# Fitting a helical minibinder to a STAS domain

How do you grip a surface where grease and charge lie side by side? Nonpolar side chains gain from being covered, but charged groups and exposed backbone give up their water reluctantly unless a partner replaces it. That was the problem posed by this site on a STAS domain-containing protein from Mycobacteriaceae. Its loops presented alanines and phenylalanines beside acidic residues, while its helices mixed aliphatic side chains with arginines.

Here is the target: MEFTMPHVPTHDTNTANAATDLQVSRTAQFQTTWPQDGTAVVAAYGELDAANGADFVAYAIAQAERAQHLVIDLSGLTFFATAGFTALHNLNVQTVGQEVRWALASAPSVQRVLRICDPDATLPVFADVDDALRAVHQDPPPLLHLVTESR

And here is the starting design, an 87-residue minibinder: SLGGLRFSEEALDRLAEIYEQGRDMPQVERERFYRENLRPVIEESGVPPAEVLDHVQLVEAFFEMKREELTSPEAVKAGLRELEKRV

This is the structural model for those sequences.
Amino acid sequence: MEFTMPHVPTHDTNTANAATDLQVSRTAQFQTTWPQDGTAVVAAYGELDAANGADFVAYAIAQAERAQHLVIDLSGLTFFATAGFTALHNLNVQTVGQEVRWALASAPSVQRVLRICDPDATLPVFADVDDALRAVHQDPPPLLHLVTESR
Amino acid sequence: SLGGLRFSEEALDRLAEIYEQGRDMPQVERERFYRENLRPVIEESGVPPAEVLDHVQLVEAFFEMKREELTSPEAVKAGLRELEKRV
Repeated sequence: MEFTMPHVPTHDTNTANAATDLQVSRTAQFQTTWPQDGTAVVAAYGELDAANGADFVAYAIAQAERAQHLVIDLSGLTFFATAGFTALHNLNVQTVGQEVRWALASAPSVQRVLRICDPDATLPVFADVDDALRAVHQDPPPLLHLVTESR
Repeated sequence: SLGGLRFSEEALDRLAEIYEQGRDMPQVERERFYRENLRPVIEESGVPPAEVLDHVQLVEAFFEMKREELTSPEAVKAGLRELEKRV
């Protein structure tokens, strides 16, 4: 019997695997969904901190190897601060060389933290997953992504 | 947005003390220490309960990103006053 859930396998196996679509740590859970071929939405739940930031980056990069488009969904986080920003920065650096277009969907609370951590707005942040999905499927965006922020 | 964040002088003293107690901790321990100890001070500042964690996150990010500048209790309190003005 093959696996019980459909998902895109890693390049090494070509077999979809439920474990690839979900990773659990002490304080966080990372989950991937595939709304269409070549597009991964990686959601993080719980707390993104120094204990699990590297695990998050490794998880997301593994999904990016199987995708042309990547959306990071942080709307399920209960805590996000400097270690979360470090993880997103590392993800951004690593995706530059992989020719994967990516975008980040985050709640206003995370966007406020990013104003402190990323004052030059270098991360491709959008208000929600639908906006982020549209962005990764369109032609390359202008040099700067601007998101209207509530204050 | 972060409306209504205003720290009394007592709250600023407590926040500066929290910063000092945590600044030499390893990062994982420090993050948890700040989250746990900043929360009651933020709760007492009169922000809506739903916004408390948002303010905790903001103050932690400020402490971590400005560590090189926050070299005295006075610097910490002055920086927190500037953070208030941006809310």

All the structures and binding effects that follow were computed, and none was measured.

The starting binder approached mainly through its second and third helices. From helix 2, Q27, V28 and E31 gathered around the target's A50, and R35 formed a salt bridge with the target's E47. Helix 3 ran along target residues F79 to T82 and also reached R112, I116 and C117. Each mutant was built on the best design so far, which I'll call the template.

## Y34F

All told, the Y34F variant was predicted to bind the target more strongly than the starting design. Yet neither tyrosine nor phenylalanine at this helix 2 position made steady contact with the target.

The differences appeared elsewhere. The binder's E31 gained a hydrogen bond to the backbone of target A83, its V56 settled against target F79, and its Q57 reached target V113. Removing the hydroxyl may have adjusted how the helices sat together, although that is only an inference. Y34F was carried forward as the new template.

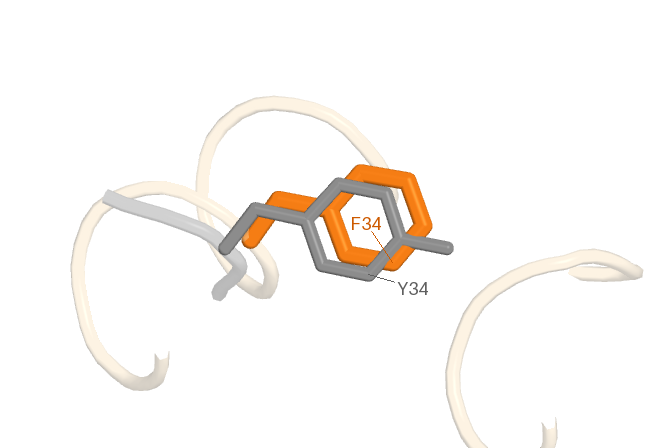
Y34F, with the old side chain in gray and the new one in orange; target residues, blue in the close-ups, were too distant to be drawn here. Here and below, any dashes link polar atoms that lie close in one sampled model; the text follows the consensus of the predictions, so the two can differ.

## V56E

Introducing V56E lowered predicted binding to the target. On helix 3, the valine had rested against the ring of target F79, which the glutamate only grazed. The binder's M65 also lost its contact with target T82, while its L2 picked up target R112. A carboxylate prefers water to an aromatic face, so it was probably a poor substitute for valine's methyl groups. The template kept V56.

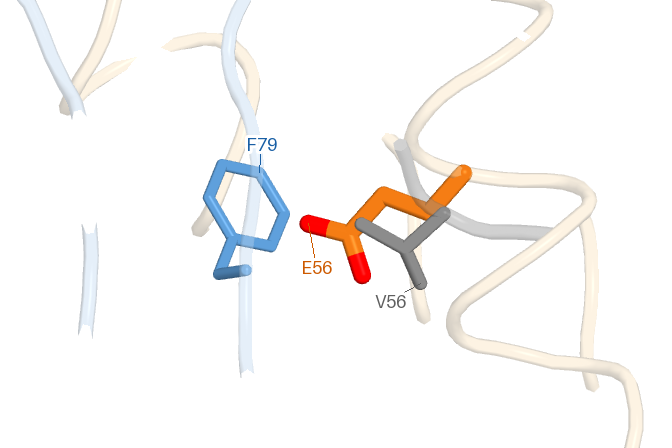
V56E beside the target's F79.

## E31L/A61D

It seemed from the modelling that E31L/A61D, placed in the template, was highly unfavorable to binding. E31, on helix 2, had hydrogen-bonded to the backbone of target A50 and A83, and A61, on helix 3, had nestled against target I116.

The mutant could not be placed reliably on the target, leaving no new contacts to inspect. Leucine's side chain cannot make those hydrogen bonds, and aspartate would bring a charge up against an isoleucine. Either could have done the damage, and neither was kept.

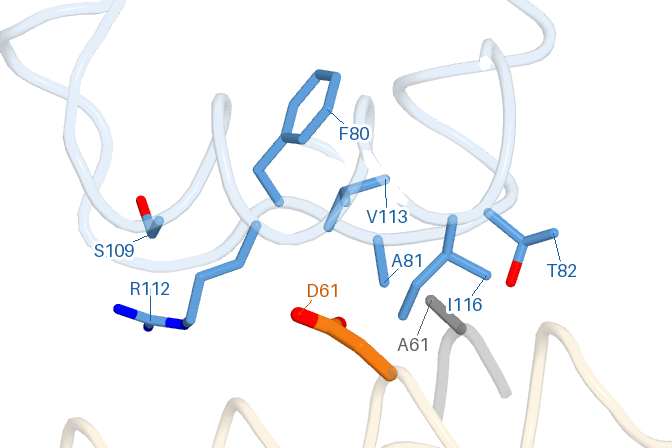
A61D among target residues including F80, T82, V113 and I116.

## E60D

E60D, compared with the template, was predicted to reduce affinity for the target. From helix 3, the glutamate had lain against target A81 and hydrogen-bonded to both the backbone and the side chain of target T82. Aspartate merely brushed those residues and F79. The binder's E31 also lost its bond to target A83, and its L58 slipped off target V113.

Notice that the charge was unchanged. One methylene had gone, which suggests that reach mattered here. E60 stayed.

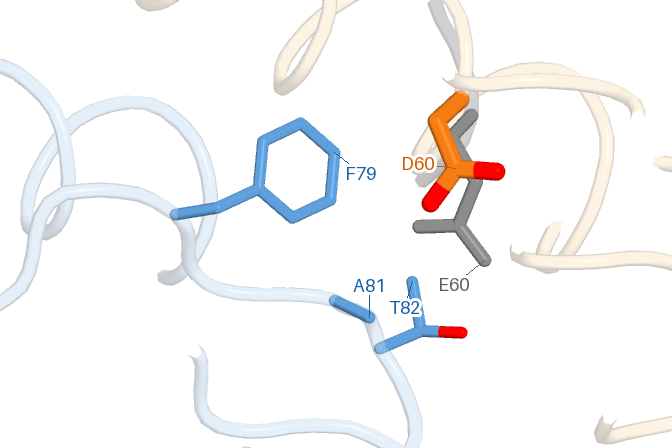
E60D with the target's F79, A81 and T82.

## V56A

Against the target, the V56A form performed far worse than the template in the predictions. Where valine had met target F79, alanine made no lasting contact. Its neighbors on helix 3 suffered too: Q57 lost its packing against target F80 and V113, and E60 lost its bond to the backbone of target T82.

Taken with V56E, this suggested a need for nonpolar bulk at position 56, perhaps to seat that whole stretch of helix. The valine remained.

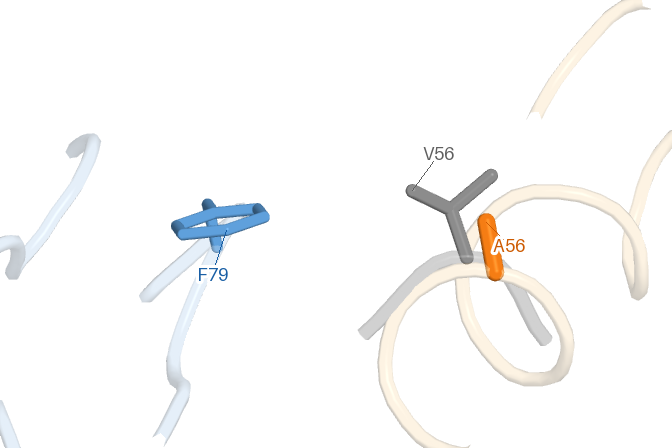
V56A next to the target's F79.

## E31Y/D54N

With E31Y/D54N engineered into the binder, the target was expected to find it a much looser partner, and no dependable bound arrangement emerged. In the template, D54 on helix 3 had hydrogen-bonded to target S109 and formed a salt bridge with target R112.

Asparagine would forfeit that charge pairing, while tyrosine would put a large ring where the binder's E31 had met the target's backbone. The two costs could not be separated, and the pair was dropped.

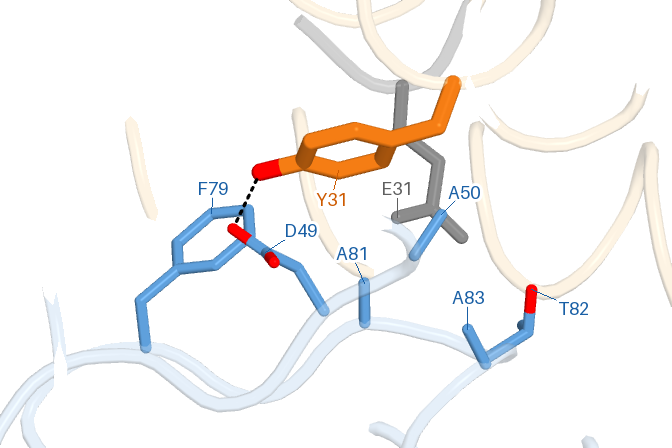
E31Y with the target's D49, A50, F79 and A81 to A83.

## L58E/E60R

Overall, the L58E/E60R variant was computed to bind far more weakly. Both mutations lay on helix 3, where L58 had leaned on target R112, V113 and I116, and E60 had held target T82.

The modelling gave no trustworthy complex. Glutamate at 58 might have paired with the target's arginine, but it would also have faced two hydrophobic residues. Arginine at 60 replaced a hydrogen-bond acceptor with a longer donor of opposite charge. Both were plausible liabilities, and the template stood.

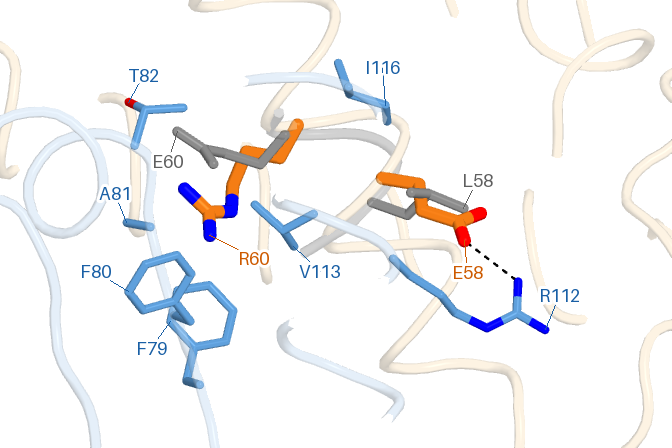
L58E/E60R with target residues F79 to T82, R112, V113 and I116.

## E31R/M65R

Introducing E31R/M65R sharply lowered predicted binding. You might have expected arginine to help at 31, since the binder's glutamate sat near another acid, target D49. But arginine cannot accept hydrogen bonds as a carboxylate does. Meanwhile, M65 on helix 3 had covered target T82, I116 and C117, a patch with no negative charge to welcome an arginine.

With the mutant's placement uncertain, neither explanation could be checked. Both mutations were left behind.

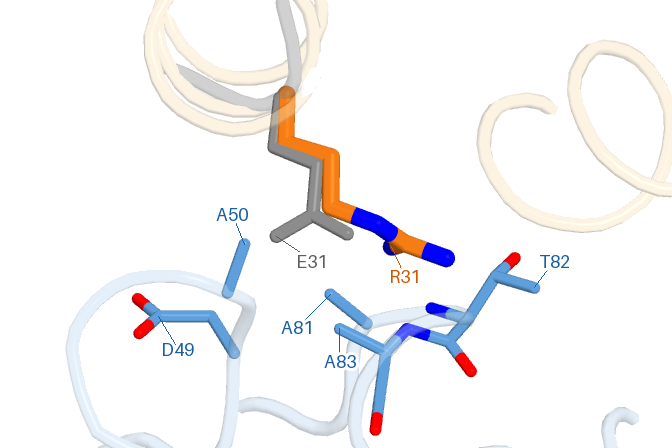
E31R, with the variant laid onto the earlier design's pose, near target D49, A50 and A81 to A83.

## V28W/A61Q

Placed in the template, V28W/A61Q appeared strongly unfavorable to modelled binding. V28 on helix 2 had touched target A50 and A51, and the binder's A61 had sat close against target I116. Both replacements were considerably larger, so crowding was a reasonable guess. However, no convincing complex was found, and the blame could not be assigned to either position. The smaller residues stayed.

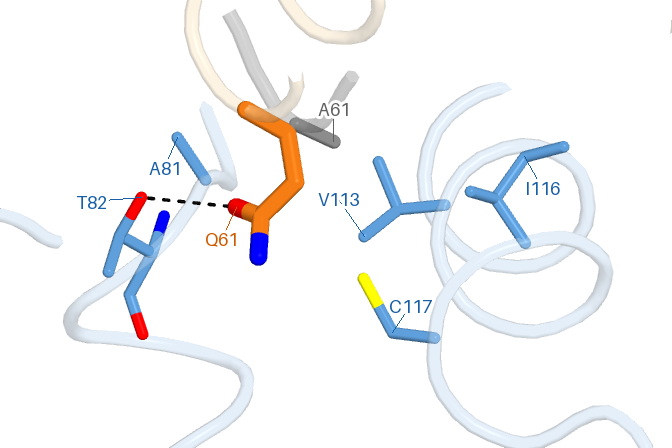
A61Q with the target's A81, T82, V113, I116 and C117.

## F62Y

F62Y was predicted to roughly preserve the template's affinity for the target. This helix 3 ring only skimmed target I116, with or without the hydroxyl, which probably explained the tolerance. The binder's Q57 lost contact with target V113 at no evident cost. The template was unchanged.

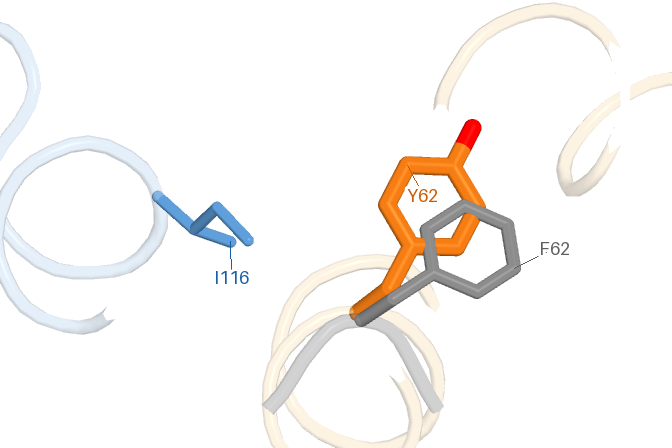
F62Y near the target's I116.

## V28L/F62Y

In the predictions, the V28L/F62Y form performed worse against the target than the template did. Because F62Y alone had been about neutral, V28L was the likelier cause.

The contacts offered little explanation. Leucine met target A50 and A51 as valine had, and Y62 still skimmed target I116. Farther away, the binder's M65 lost target T82, so perhaps the longer side chain nudged the binder's position. This mutant was set aside.

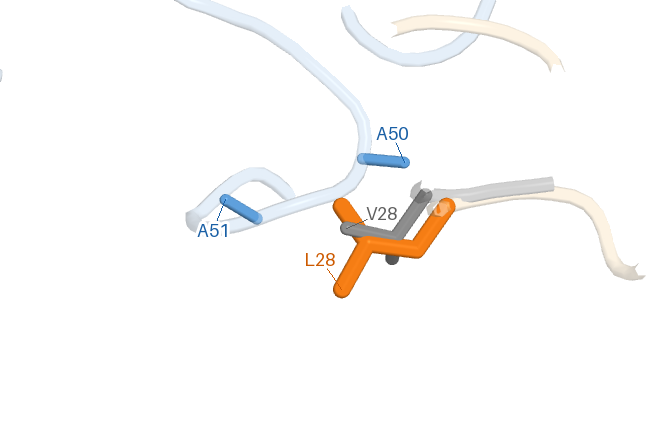
V28L beside the target's A50 and A51.

## E31F/Q57V

Once E31F/Q57V was built in, the binder became a much looser predicted partner. Q57, on helix 3, had contacted target F79, F80 and V113 and hydrogen-bonded to the F80 backbone. Valine is shorter and less comfortable in a helix, and phenylalanine at 31 could not reproduce glutamate's bonds to the target's backbone.

No reliable binding geometry was obtained, and the template stayed. Every mutant that replaced E31 fared very badly, but each carried a second mutation, so the case for that glutamate remained circumstantial.

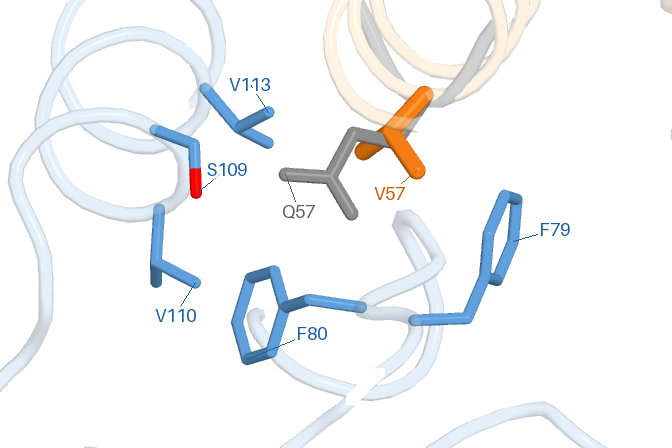
Q57V, with the variant laid onto the earlier design's pose, among target F79, F80, S109, V110 and V113.

## E60Q

All told, the E60Q variant was predicted to bind the target far more weakly. Glutamine has nearly glutamate's shape, yet it lost the hydrogen bonds to target T82 and made only glancing contact with F79, A81 and T82. Nearby, the binder's D54 shifted its packing from target S109 to R112, its Q57 lost target V113, and its L58 lost target R112.

Aspartate had kept the charge, glutamine had kept the length, and neither sufficed. The position apparently needed both, and E60 was retained.

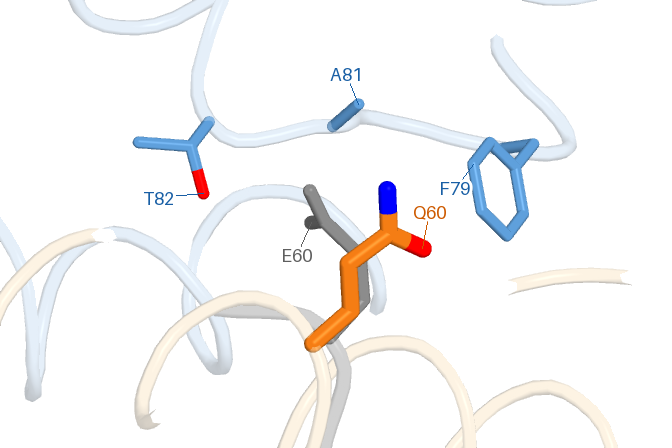
E60Q with the target's F79, A81 and T82.

## R35L

Introducing R35L greatly lowered computed binding. On helix 2, leucine preserved arginine's contact with target F79 but gave up the salt bridge to target E47. Other contacts rearranged as well. For example, the binder's E31 moved against target D49 and A81, while its V56 left target F79 and its Q57 left target V113.

Nonpolar contact alone seemed insufficient here, probably because this acidic loop favored a positive partner. The template kept R35.

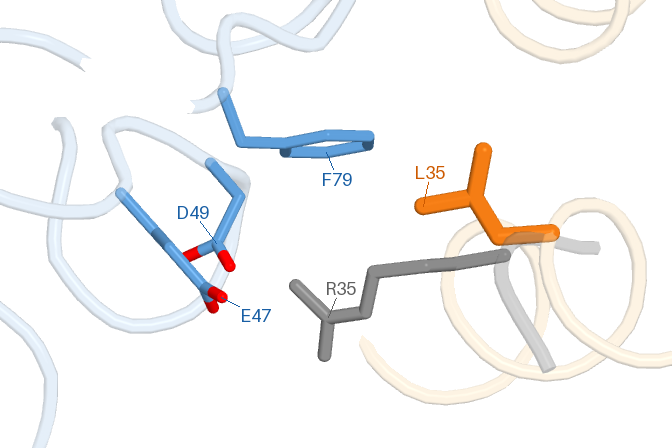
R35L with the target's E47, D49 and F79.

## Q57M/F62Y

Q57M/F62Y, compared with the template, was predicted to enhance affinity for the target. Methionine still lay against target F79 and F80, though without glutamine's backbone hydrogen bond or its contact with target V113. Y62 remained at the fringe of target I116, and the binder's E31 gained a contact with target A81.

Since F62Y alone had changed little in this same template, Q57M probably supplied the gain. Why would surrendering a hydrogen bond help? A flexible, nonpolar thioether suits aromatic neighbors and is cheaper to take out of water than an amide, which may have outweighed the loss. Both mutations joined Y34F in the new template.

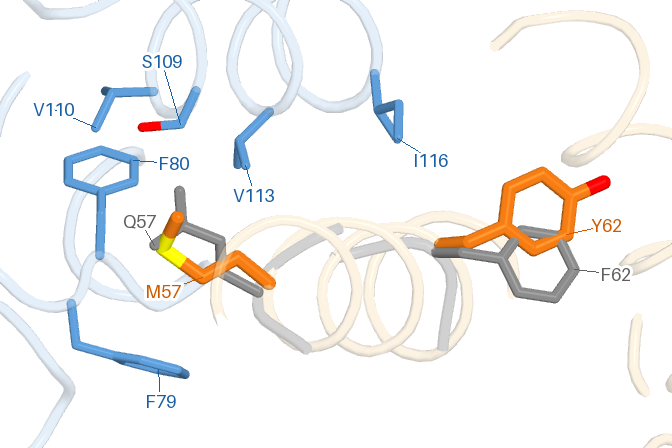
Q57M/F62Y with target residues including F79, F80, V113 and I116.

## M65G

The M65G form performed far worse than the new template in the modelling. Methionine had spanned target T82, I116 and C117, whereas glycine held on to none of them. Glycine also tends to destabilize helices, so the mutation may have both uncovered that patch and loosened helix 3. M65 stayed.

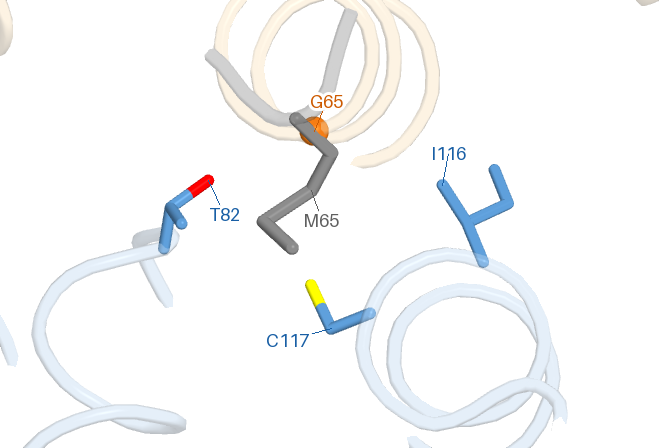
M65G with the target's T82, I116 and C117.

## K66N/A75E

With K66N/A75E engineered in, the target was expected to find the binder an essentially unchanged partner. Neither position 66 on helix 3 nor position 75 on helix 4 engaged the target steadily, before or after. That presumably explained why the shift toward negative charge mattered so little. The pair was not adopted.

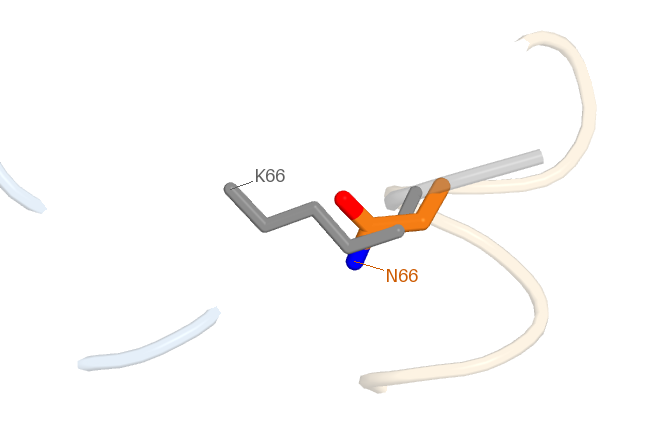
K66N, with no target residue close enough to be drawn.

## E60S/Y62F

On balance, the E60S/Y62F variant was predicted to bind more weakly than the template. Serine made no stable target contact, abandoning glutamate's hold on A81 and T82, while the ring at 62 still only grazed target I116. The binder's L58 lost target V113, and its L2 gained target R112.

The ring swap had been about neutral in the earlier template, so E60S was the likelier cause, although it was not tested alone. The contacts did not explain why this loss was milder than that of E60Q. Neither mutation was kept.

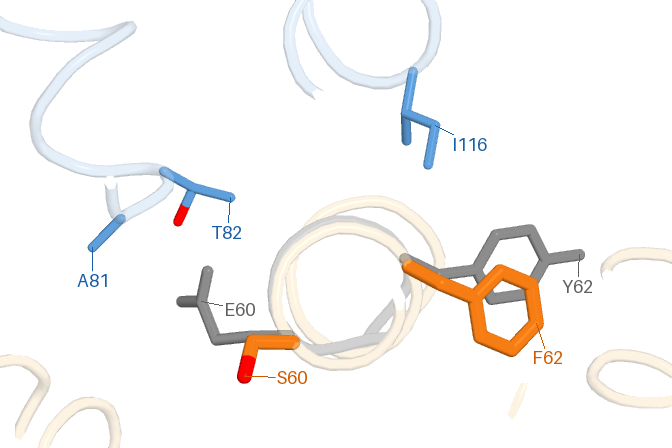
E60S/Y62F with the target's A81, T82 and I116.

## Y34F/Q57M/F62Y and what the target favored

The best design overall carried Y34F/Q57M/F62Y. It was predicted to bind far better than the starting design, and its interface was modelled with confidence.

Here is its sequence: SLGGLRFSEEALDRLAEIYEQGRDMPQVERERFFRENLRPVIEESGVPPAEVLDHVMLVEAYFEMKREELTSPEAVKAGLRELEKRV

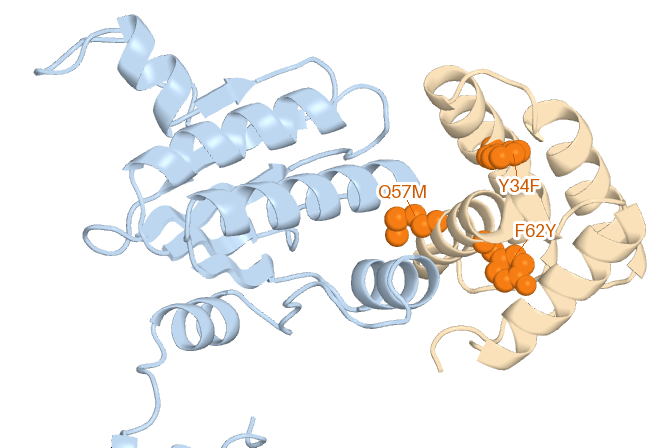
The whole final complex, with the target in pale blue, the binder in pale orange and the side chains changed by Y34F/Q57M/F62Y as orange spheres.

So what should you offer this target? The predictions favored a nonpolar face on helix 3. The binder's L53, V56 and M57 gathered around target F79, with M57 also reaching F80. Its L58 met target R112 and V113, and its M65 covered target T82, I116 and C117.

Around that face, they favored precisely placed charges. Binder position 60 did best as glutamate, bonded to target T82, and position 35 as arginine, which in the final model bridged to both target E47 and D49. The binder's E31, bonded to the target's backbone, and its D54, paired with target R112, also looked worth keeping, though these, like L58, were changed only in double mutants. Away from the main contacts, phenylalanine was preferred at binder position 34, while 62, 66 and 75 tolerated the changes tried.

The predictions argued against shrinking the binder's V56 or M65, putting an acid at 56, shortening or neutralizing E60, and removing the charge of R35. More tentatively, they discouraged enlarging V28 or placing larger polar groups at A61. The favored binder covered the target's greasy patches with well-fitted nonpolar side chains and put its charges where they could reach a partner.